A tryptophan sits between an arginine and a pair of histidines on the surface of a DUF190 domain-containing protein from Cyanophyceae. This stretch, mostly loop, and the helices beside it form the site for our binder, an antibody Fv.

Target: MIWQQLTIYIGESDRWHHQPLYTALIELARKQGLPGATATRAIAGFGKHSTIHTTHLLELSSDLPVVVTIIDRGEAISQFLPLVREMVKDGLVTLHTVEVLHHAPTS

Starting binder: VH: QVQLQQSGAELMKPGASVKISCKATGYTLLLKGIEWVKQRPGHGLEWIGEITILVGIVHYNEKFKGKATFTADKSSNTAYMQLSSLTSEDSAVYYCARSNDSEPDTFAYWGQGTSVTVSS VL: DIKMTQSPSSMYASLGERVTITCKASQDISKWLNWFQQKPGKSPKTLIYRADKLEDGVPSRFSGSGSGQDYSLTISSLEYEDMGIYYCLQLYSSPPTFGSGTKLEIK

Co-folded model of the target and the binder:
């Protein structure tokens, strides 16, 4: 059984329907029964438009990178990926194999 | 070509429930939703919420939680809205709407509307 | 919720006149605004999406403009079939909210 990490690189100001894209991705993962999803806000970064984004300007709510991470079995990731592709137009999506050393039972 | 066909007018008693249907054609995207909108005479338009027919994801306007419940039947491409505990304030025309495939949130297609009248 | 203040509430105009209807949002909505037309007894019809993009099949005499909190719908030369009620809708933040409408009547 292969476990995979799906990693989604997007902007904090990216949107899906009337909400932030990272929020929408987490909500979708929950509704699809995935065991978890985590959004991590970057301190700095740049993307598609080569504009550097950072918080060192007194937290001026710039469009910081956000990374959404989902770890599950390869079959579950494969079923989820088509939904991610509809939502993420300008972001980077990567996939790699992980070795899960411990996981708690889900209800 | 996308078309939205709604169920017919309903005359209801206070306290009853009503279920409105919206049959859609032409779905090709997993996350394209059906939007529900309320129009009362003199009160303009209010967004009730949305449902994706193919995956069953719902979002409600907080104002309508407990009043409206969305379901869908993907085999018939039909979305449903149930209104519970009807009062005269629920008397309105209810529309379903859908955005086109290429752009989000266009509301390009509208059903013909379903009139719900709650006798006082 | 984002409040949409639409003006005027009603107006009379002559055929061939230039007509402008405005909406002001209670916060920056980043051009996530649609304009709709509703004729008596009919469903709403989308004219403009994303503040300034013309929906397919809508006559080119209709145009939208604006940014931030302030948005306008313009009819460059009023025609008889343009009579009806016009609404704006913000789609930046949930819940989406409509303006109160502008009734356009032809003298």
């Amino acid at each position: 059984m292969i476990w995979q990490q799906l990693t989604i690189y997007i902007g904090e100001s990216d949107r899906w329907h009337h909400q932030p894209l990272y929020t929408a991705l987490i909500e979708l993962a929950r509704k699809q029964g995935l065991p978890g999803a985590t959004a991590t806000r970057a301190i700095a970064g740049f993307g598609k438009h080569s504009t550097i984004h950072t918080t060192h300007l007194l937290e001026l709510s710039s469009d910081l990178p956000v990374v959404v991470t989902i770890i599950d079995r390869g079959e579950a990731i494969s079923q989820f990926l088509p939904l991610v592709r509809e939502m993420v137009k300008d972001g980077l999506v990567t996939l790699h194999t992980v070795e899960v050393l411990h996981h708690a039972p889900t209800s | 070509q996308v078309q939205l066909q709604q169920s017919g007018a309903e005359l209801m008693k206070p306290g009853a429930s009503v279920k409105i249907s919206c049959k859609a054609t032409g779905y090709t995207l997993l996350l394209k939703g059906i939007e529900w909108v309320k129009q009362r005479p003199g009160h303009g338009l209010e967004w009730i919420g949305e449902i994706t027919i193919l995956v069953g994801i719902v979002h409600y306007n907080e104002k309508f939680k407990g009043k409206a419940t969305f379901t869908a039947d993907k085999s018939s491409n039909t979305a449903y809205m149930q209104l519970s505990s009807l009062t005269s304030e629920d008397s309105a025309v209810y529309y379903c709407a859908r955005s086109n495939d290429s752009e989000p949130d266009t509301f390009a297609y509208w059903g013909q509307g379903t009139s719900v009248t709650v006798s006082s | 919720d984002i409040k949409m203040t639409q003006s005027p509430s009603s107006m009379y105009a002559s055929l061939g006149e230039r007509v402008t209807i405005t909406c002001k949002a209670s916060q920056d909505i980043s051009k996530w605004l649609n304009w709709f037309q509703q004729k008596p007894g009919k469903s709403p019809k989308t004219l403009i999406y994303r503040a300034d993009k013309l929906e397919d099949g809508v006559p080119s005499r209709f145009s939208g403009s604006g940014s931030g909190q302030d948005y306008s719908l313009t009819i460059s030369s009023l025609e008889y079939e343009d009579m009806g009620i016009y609404y704006c809708l913000q789609l930046y933040s949930s819940p989406p909210t409509f303006g109160s409408g502008t009734k356009l009547e032809i003298k």

HC and LC mark the binder's heavy and light chains, each numbered sequentially. Residues without a chain label belong to the target. Every structure and outcome here is a prediction from modelled interfaces, and nothing is measured.

At the start, HC L31 and CDR-H2 cover the helical residues E27, L28, K31, L83 and E86, while both chains reach the stretch from R15 to H18. Each trial modifies the template, meaning the best design so far.

Trial 1 combines HC L29Y, HC L31R and LC P96T. HC L29 has no stable partner, HC L31 rests against W16, L83 and E86, and LC P96 lies against H18. Adding these substitutions should make binding much weaker. No reliable pose emerges. A charged arginine may suit the largely nonpolar W16 and L83 patch poorly, but the three effects cannot be separated.

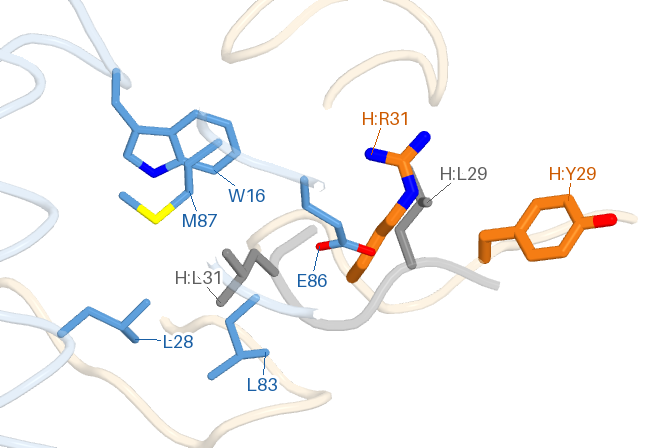
HC L31R and HC L29Y, overlaid on the earlier pose near target W16, L83 and E86, with old side chains gray, new ones orange and target residues blue. Each close-up shows one of several predicted models, with close polar atoms joined by dashes; the description keeps to bonds found in a majority of the models.

Trial 2 is LC L91T, in CDR-L3, where the leucine only grazes H18. The interaction is predicted to gain strength over the template. The threonine just brushes R15 and H18, but HC E35 now hydrogen-bonds to H18 and HC I57 reaches E27, while HC E50 loses its bond to H17. The smaller side chain may let H18 settle between the chains. This variant becomes the template.

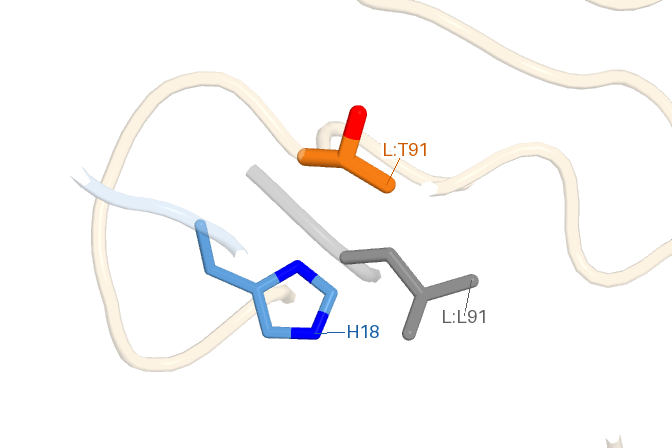
LC L91T beside target H18.

Trial 3 brings HC D105N, LC W32Y and LC S94L. HC D105 hydrogen-bonds to H18 and to the backbone of H17 and H18. LC W32 bonds to the S13 backbone and covers D14 and R15, and LC S94 pairs with H18 backbone to backbone. The predicted effect on binding is favorable. The asparagine preserves the aspartate's bonds, the tyrosine touches only R15, and the leucine adds side-chain contact with H18 to the backbone pairing. Better burial of that histidine may help, though no substitution is tested alone. All three are carried forward.

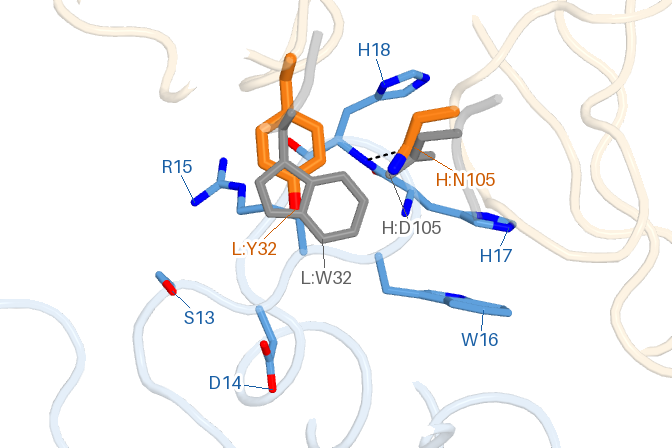
HC D105N and LC W32Y along target S13 to H18.

Trial 4 makes HC L29N, HC T52P and LC Y32H. In the template, HC L29 leans on E86, HC T52 hydrogen-bonds to H17, and LC Y32 lies against R15. If tested, this variant should come out far behind the template. The model cannot place it with confidence. Proline might distort CDR-H2, but either other change could also be responsible.

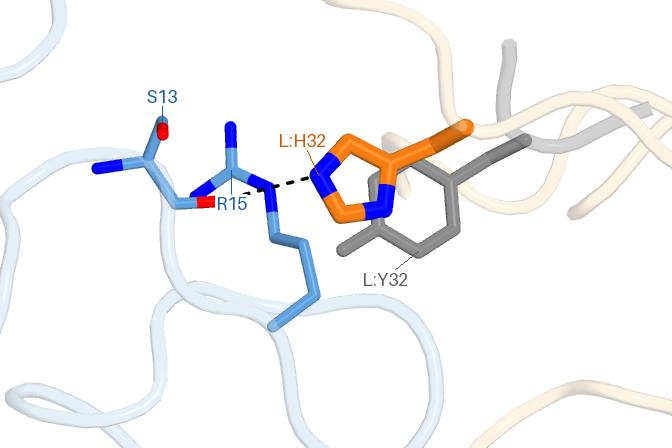
LC Y32H near target S13 and R15.

Trial 5 is LC T91L. The threonine now contacts H18 and bonds to it through its own backbone. This variant is expected to bind far less tightly than the template. Leucine keeps both interactions, yet HC L29 leaves E86, and HC L30 and HC L31 lose their backbone bonds to it. The extra bulk probably shifts the whole Fv, so the cost appears in the other chain.

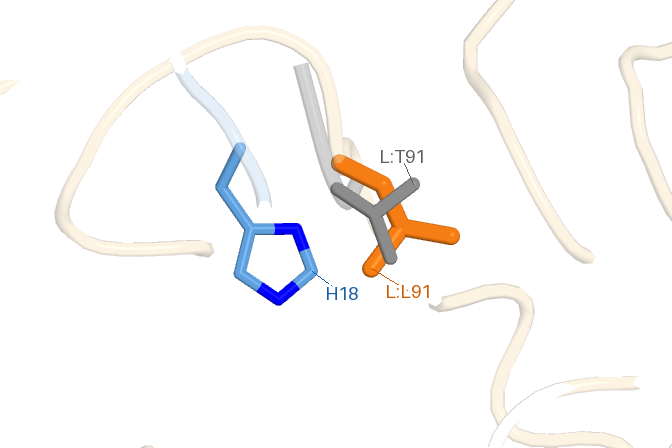
LC T91L next to target H18.

Trial 6 joins HC L29F, LC T91A and LC L94S. HC L29 touches E86, and both LC residues meet H18 through side chain and backbone. These changes should make binding much weaker. No dependable pose is found. Trimming two neighbors of H18 may leave it poorly enclosed, although the larger ring in CDR-H1 is also a suspect.

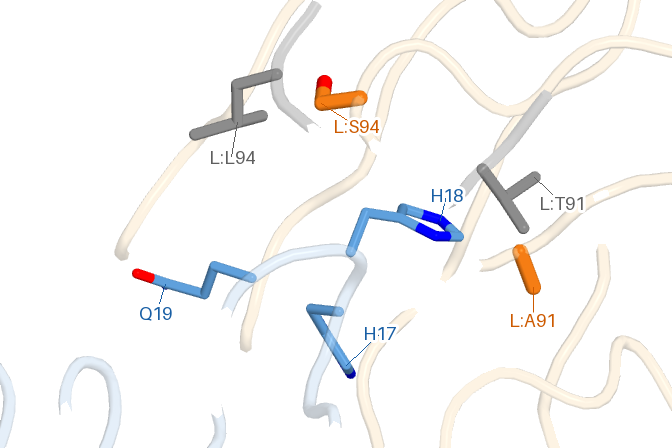
LC L94S and LC T91A around target H17, H18 and Q19.

Trial 7 applies HC I57F, LC T91G and LC S93A. HC I57 spans E27, L28 and K31, LC T91 holds H18, and LC S93 skims R15 and H18. The modelled interaction loses strength against the template. Phenylalanine extends to W16, glycine keeps only the backbone bond to H18, and alanine skims H18 alone. HC K32 gains a salt bridge to E86, but HC L29 loses that residue and HC L30 loses its L83 contact and E86 bond. The gains apparently do not repay the loosened grip.

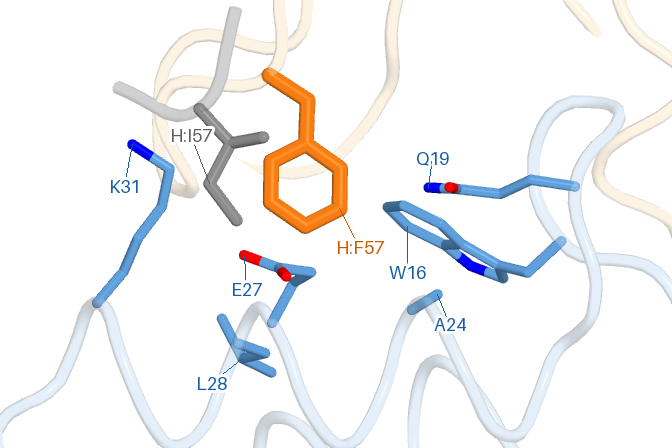
HC I57F among target W16, E27, L28 and K31.

Trial 8 is HC H59Y, replacing a CDR-H2 histidine that rests on E27 and hydrogen-bonds to it. The computed effect is strongly detrimental, and no credible pose remains. Tyrosine can also donate a hydrogen bond, but it is longer and may not fit against this helix.

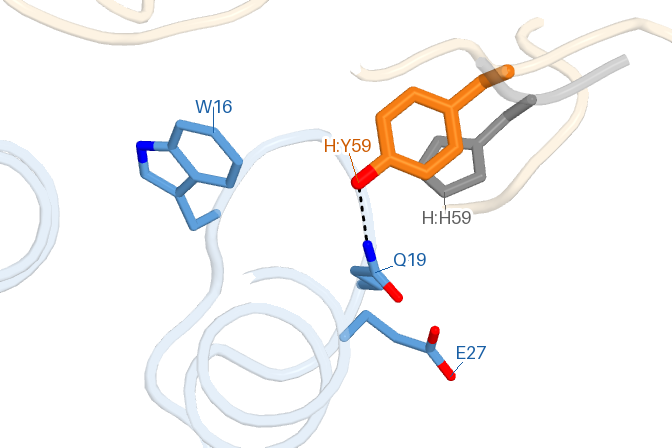
HC H59Y near target W16, Q19 and E27.

Trial 9 combines HC L30T, HC L31S and LC T91G. Between them, the two leucines cover W16, P82, L83, E86 and M87, and both bond to E86 through their backbones. LC T91 sits against H18. In a test, this variant should fall far behind the template. The new threonine has no lasting contact, the serine scarcely reaches E86, and the glycine retains only its backbone bond. HC I57 also slips off E27 and K31. Small polar side chains probably cannot cover this hydrophobic patch, though the glycine may share the blame.

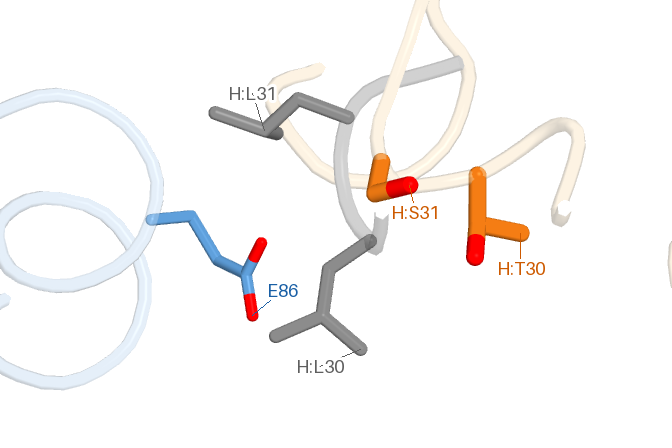
HC L31S and HC L30T near target E86, with the old binder overlaid on the new pose.

Trial 10 introduces HC T52I, HC T106S and LC S93N. HC T52 hydrogen-bonds to H17, HC T106 has no regular partner, and LC S93 lightly touches R15 and H18. This variant is predicted to bind more tightly than the template. Isoleucine trades the hydrogen bond for contact with W16 and H17, asparagine bonds to R15, and serine still has no partner. HC P104 also meets H17, and LC Y32 bonds to the R15 backbone, while LC T91 loses its bond to H18. Nonpolar cover for the rings and a polar partner for the arginine are both plausible gains. The template takes all three.

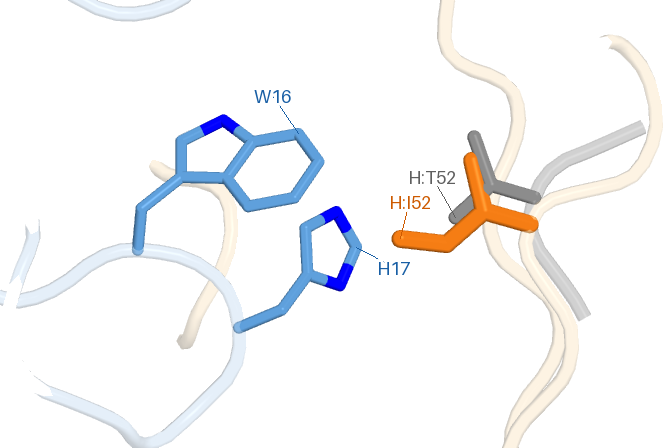
HC T52I beside target W16 and H17.

Trial 11 makes HC E35R, LC S30K and LC P96H. HC E35 hydrogen-bonds to H18, LC P96 flanks the same histidine, and LC S30 grazes S13. Adding these should weaken binding sharply. The model settles on no trustworthy pose. Larger residues and a reversed charge around H18 are a likely cause, but none is isolated.

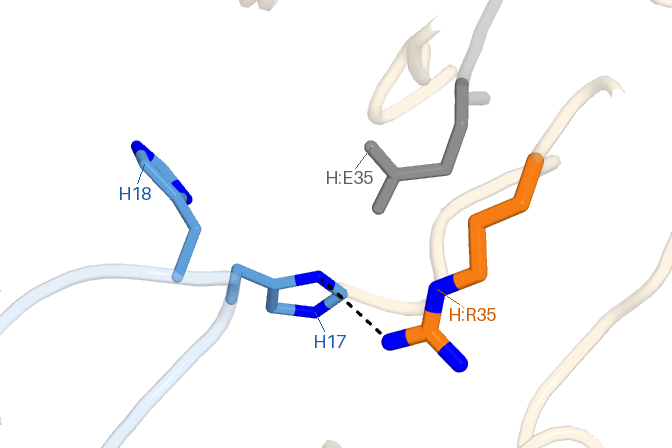
HC E35R near target H17 and H18.

Trial 12 is LC Y92F. The tyrosine contacts S13 and R15, bonding to R15 through both side chain and backbone. The predicted interaction roughly keeps the strength of the template. Phenylalanine loses S13 and the side-chain bond but retains the backbone bond and its contact with R15, so the hydroxyl seems dispensable. The template is unchanged.

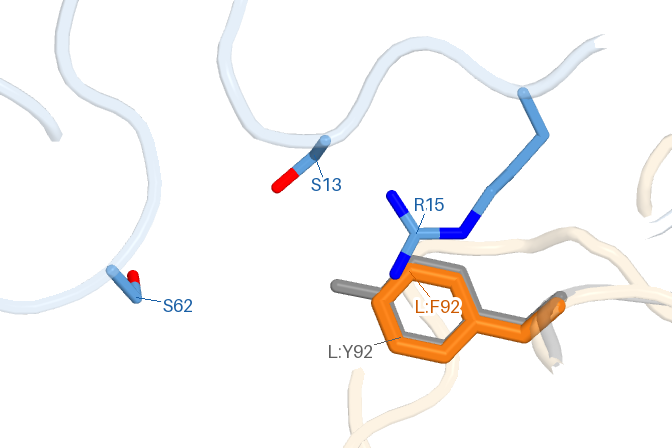
LC Y92F near target S13 and R15.

Trial 13 replaces the same tyrosine, with its S13 and R15 contacts, by the substitution LC Y92E. The expected effect is about neutral. Glutamate forms a salt bridge with R15, but LC N93 loses its bond to that arginine, so one may offset the other. All three residues tried here share the backbone bond, which may matter more than the side chain. Tyrosine stays.

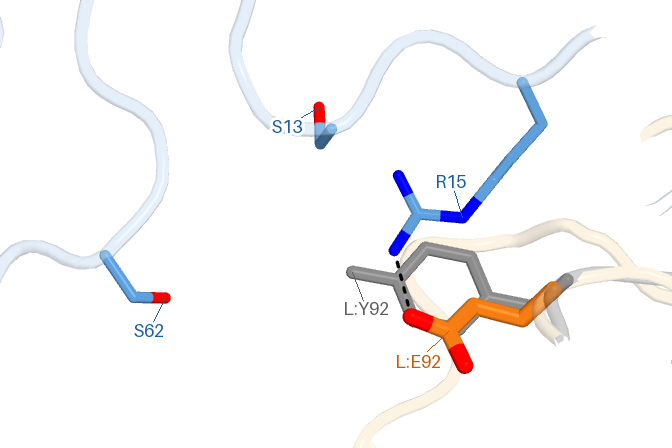
LC Y92E near target S13 and R15.

Trial 14 is HC V55A, at a valine that leans on L28. If tested, it should come out about level with the template. Alanine only brushes L28, K31 and Q32, while HC G56 gains a backbone bond to K31, perhaps compensating. Valine is retained.

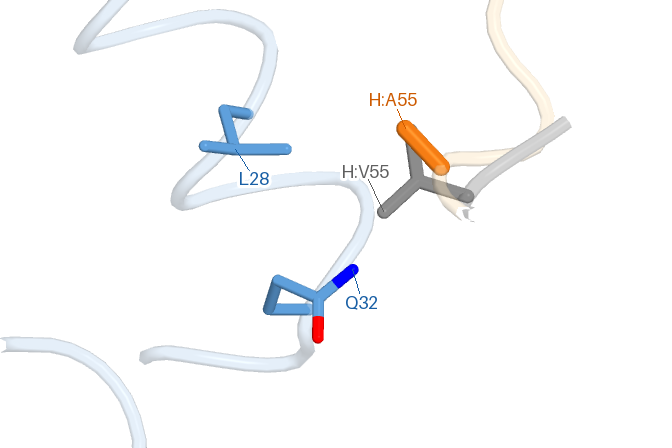
HC V55A beside target L28 and Q32.

Trial 15 combines HC L29S, LC T91L and LC N93S, whose template residues meet E86, H18 and R15 respectively. This variant is expected to bind less tightly than the template. HC S29 hydrogen-bonds to E86 and LC L91 gains a backbone bond to H18, but LC S93 releases R15. HC P104 also leaves H17, and HC N105 loses its bond to that residue's backbone. The result is consistent with the earlier cost of leucine at LC 91, though the other changes may contribute.

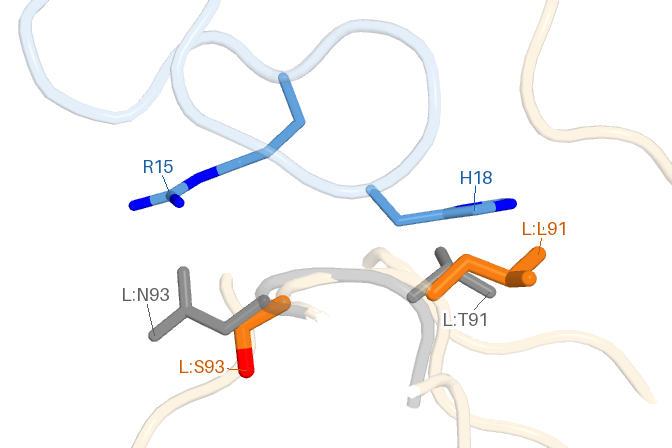
LC T91L and LC N93S near target R15 and H18.

Trial 16 is HC E103D, at a CDR-H3 glutamate with no persistent target contact. Adding it should make binding tighter. Aspartate has no such contact either. Elsewhere, HC L30 gains P82 and HC H59 no longer rests on E27. The contacts do not explain the gain, which could reflect a change in loop shape. The substitution is kept.

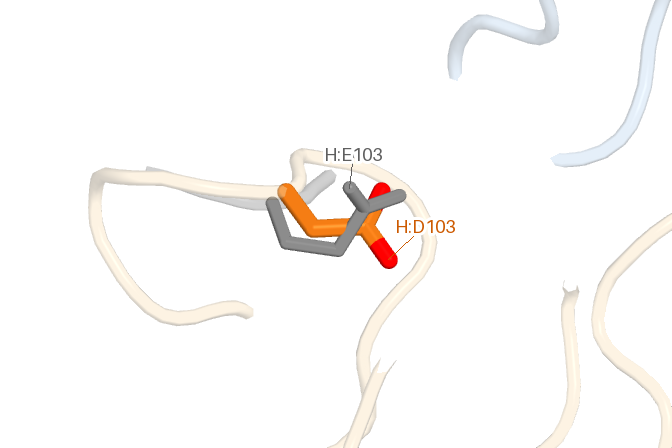
HC E103D, with no target residue close enough to be drawn.

This variant is the best overall, with a confidently modelled interface and predicted binding far stronger than at the start. It carries HC T52I, HC E103D, HC D105N and HC T106S, together with LC W32Y, LC L91T, LC S93N and LC S94L.

Final binder: VH: QVQLQQSGAELMKPGASVKISCKATGYTLLLKGIEWVKQRPGHGLEWIGEIIILVGIVHYNEKFKGKATFTADKSSNTAYMQLSSLTSEDSAVYYCARSNDSDPNSFAYWGQGTSVTVSS VL: DIKMTQSPSSMYASLGERVTITCKASQDISKYLNWFQQKPGKSPKTLIYRADKLEDGVPSRFSGSGSGQDYSLTISSLEYEDMGIYYCLQTYNLPPTFGSGTKLEIK

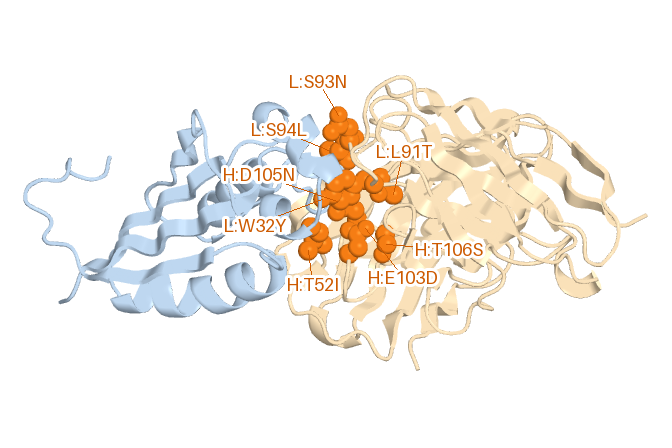
The whole final complex, with the target pale blue, the binder pale orange and side chains that differ from the start as orange spheres.

The predictions favor a binder that encloses H18, with HC E35 as its hydrogen-bond partner, HC N105 and LC L94 holding its backbone, and HC F107, LC T91 and LC P96 alongside. The best-supported side-chain preference is threonine over leucine at LC 91. R15 is served by LC Y32 and polar LC N93, while LC 92 accepts aromatic or acidic residues.

The predictions also favor nonpolar cover for W16 and H17 from HC I52 and HC P104, and leucines at HC 30 and 31 that lie over L83 and its neighbors while their backbones bond to E86. HC 55 can be small, and aspartate is preferred to glutamate at HC 103. Avoid tyrosine at HC 59 and leucine at LC 91. On the weaker evidence of combined substitutions, also avoid polar or charged replacements for HC L30 and HC L31, and either crowding or stripping the pocket around H18.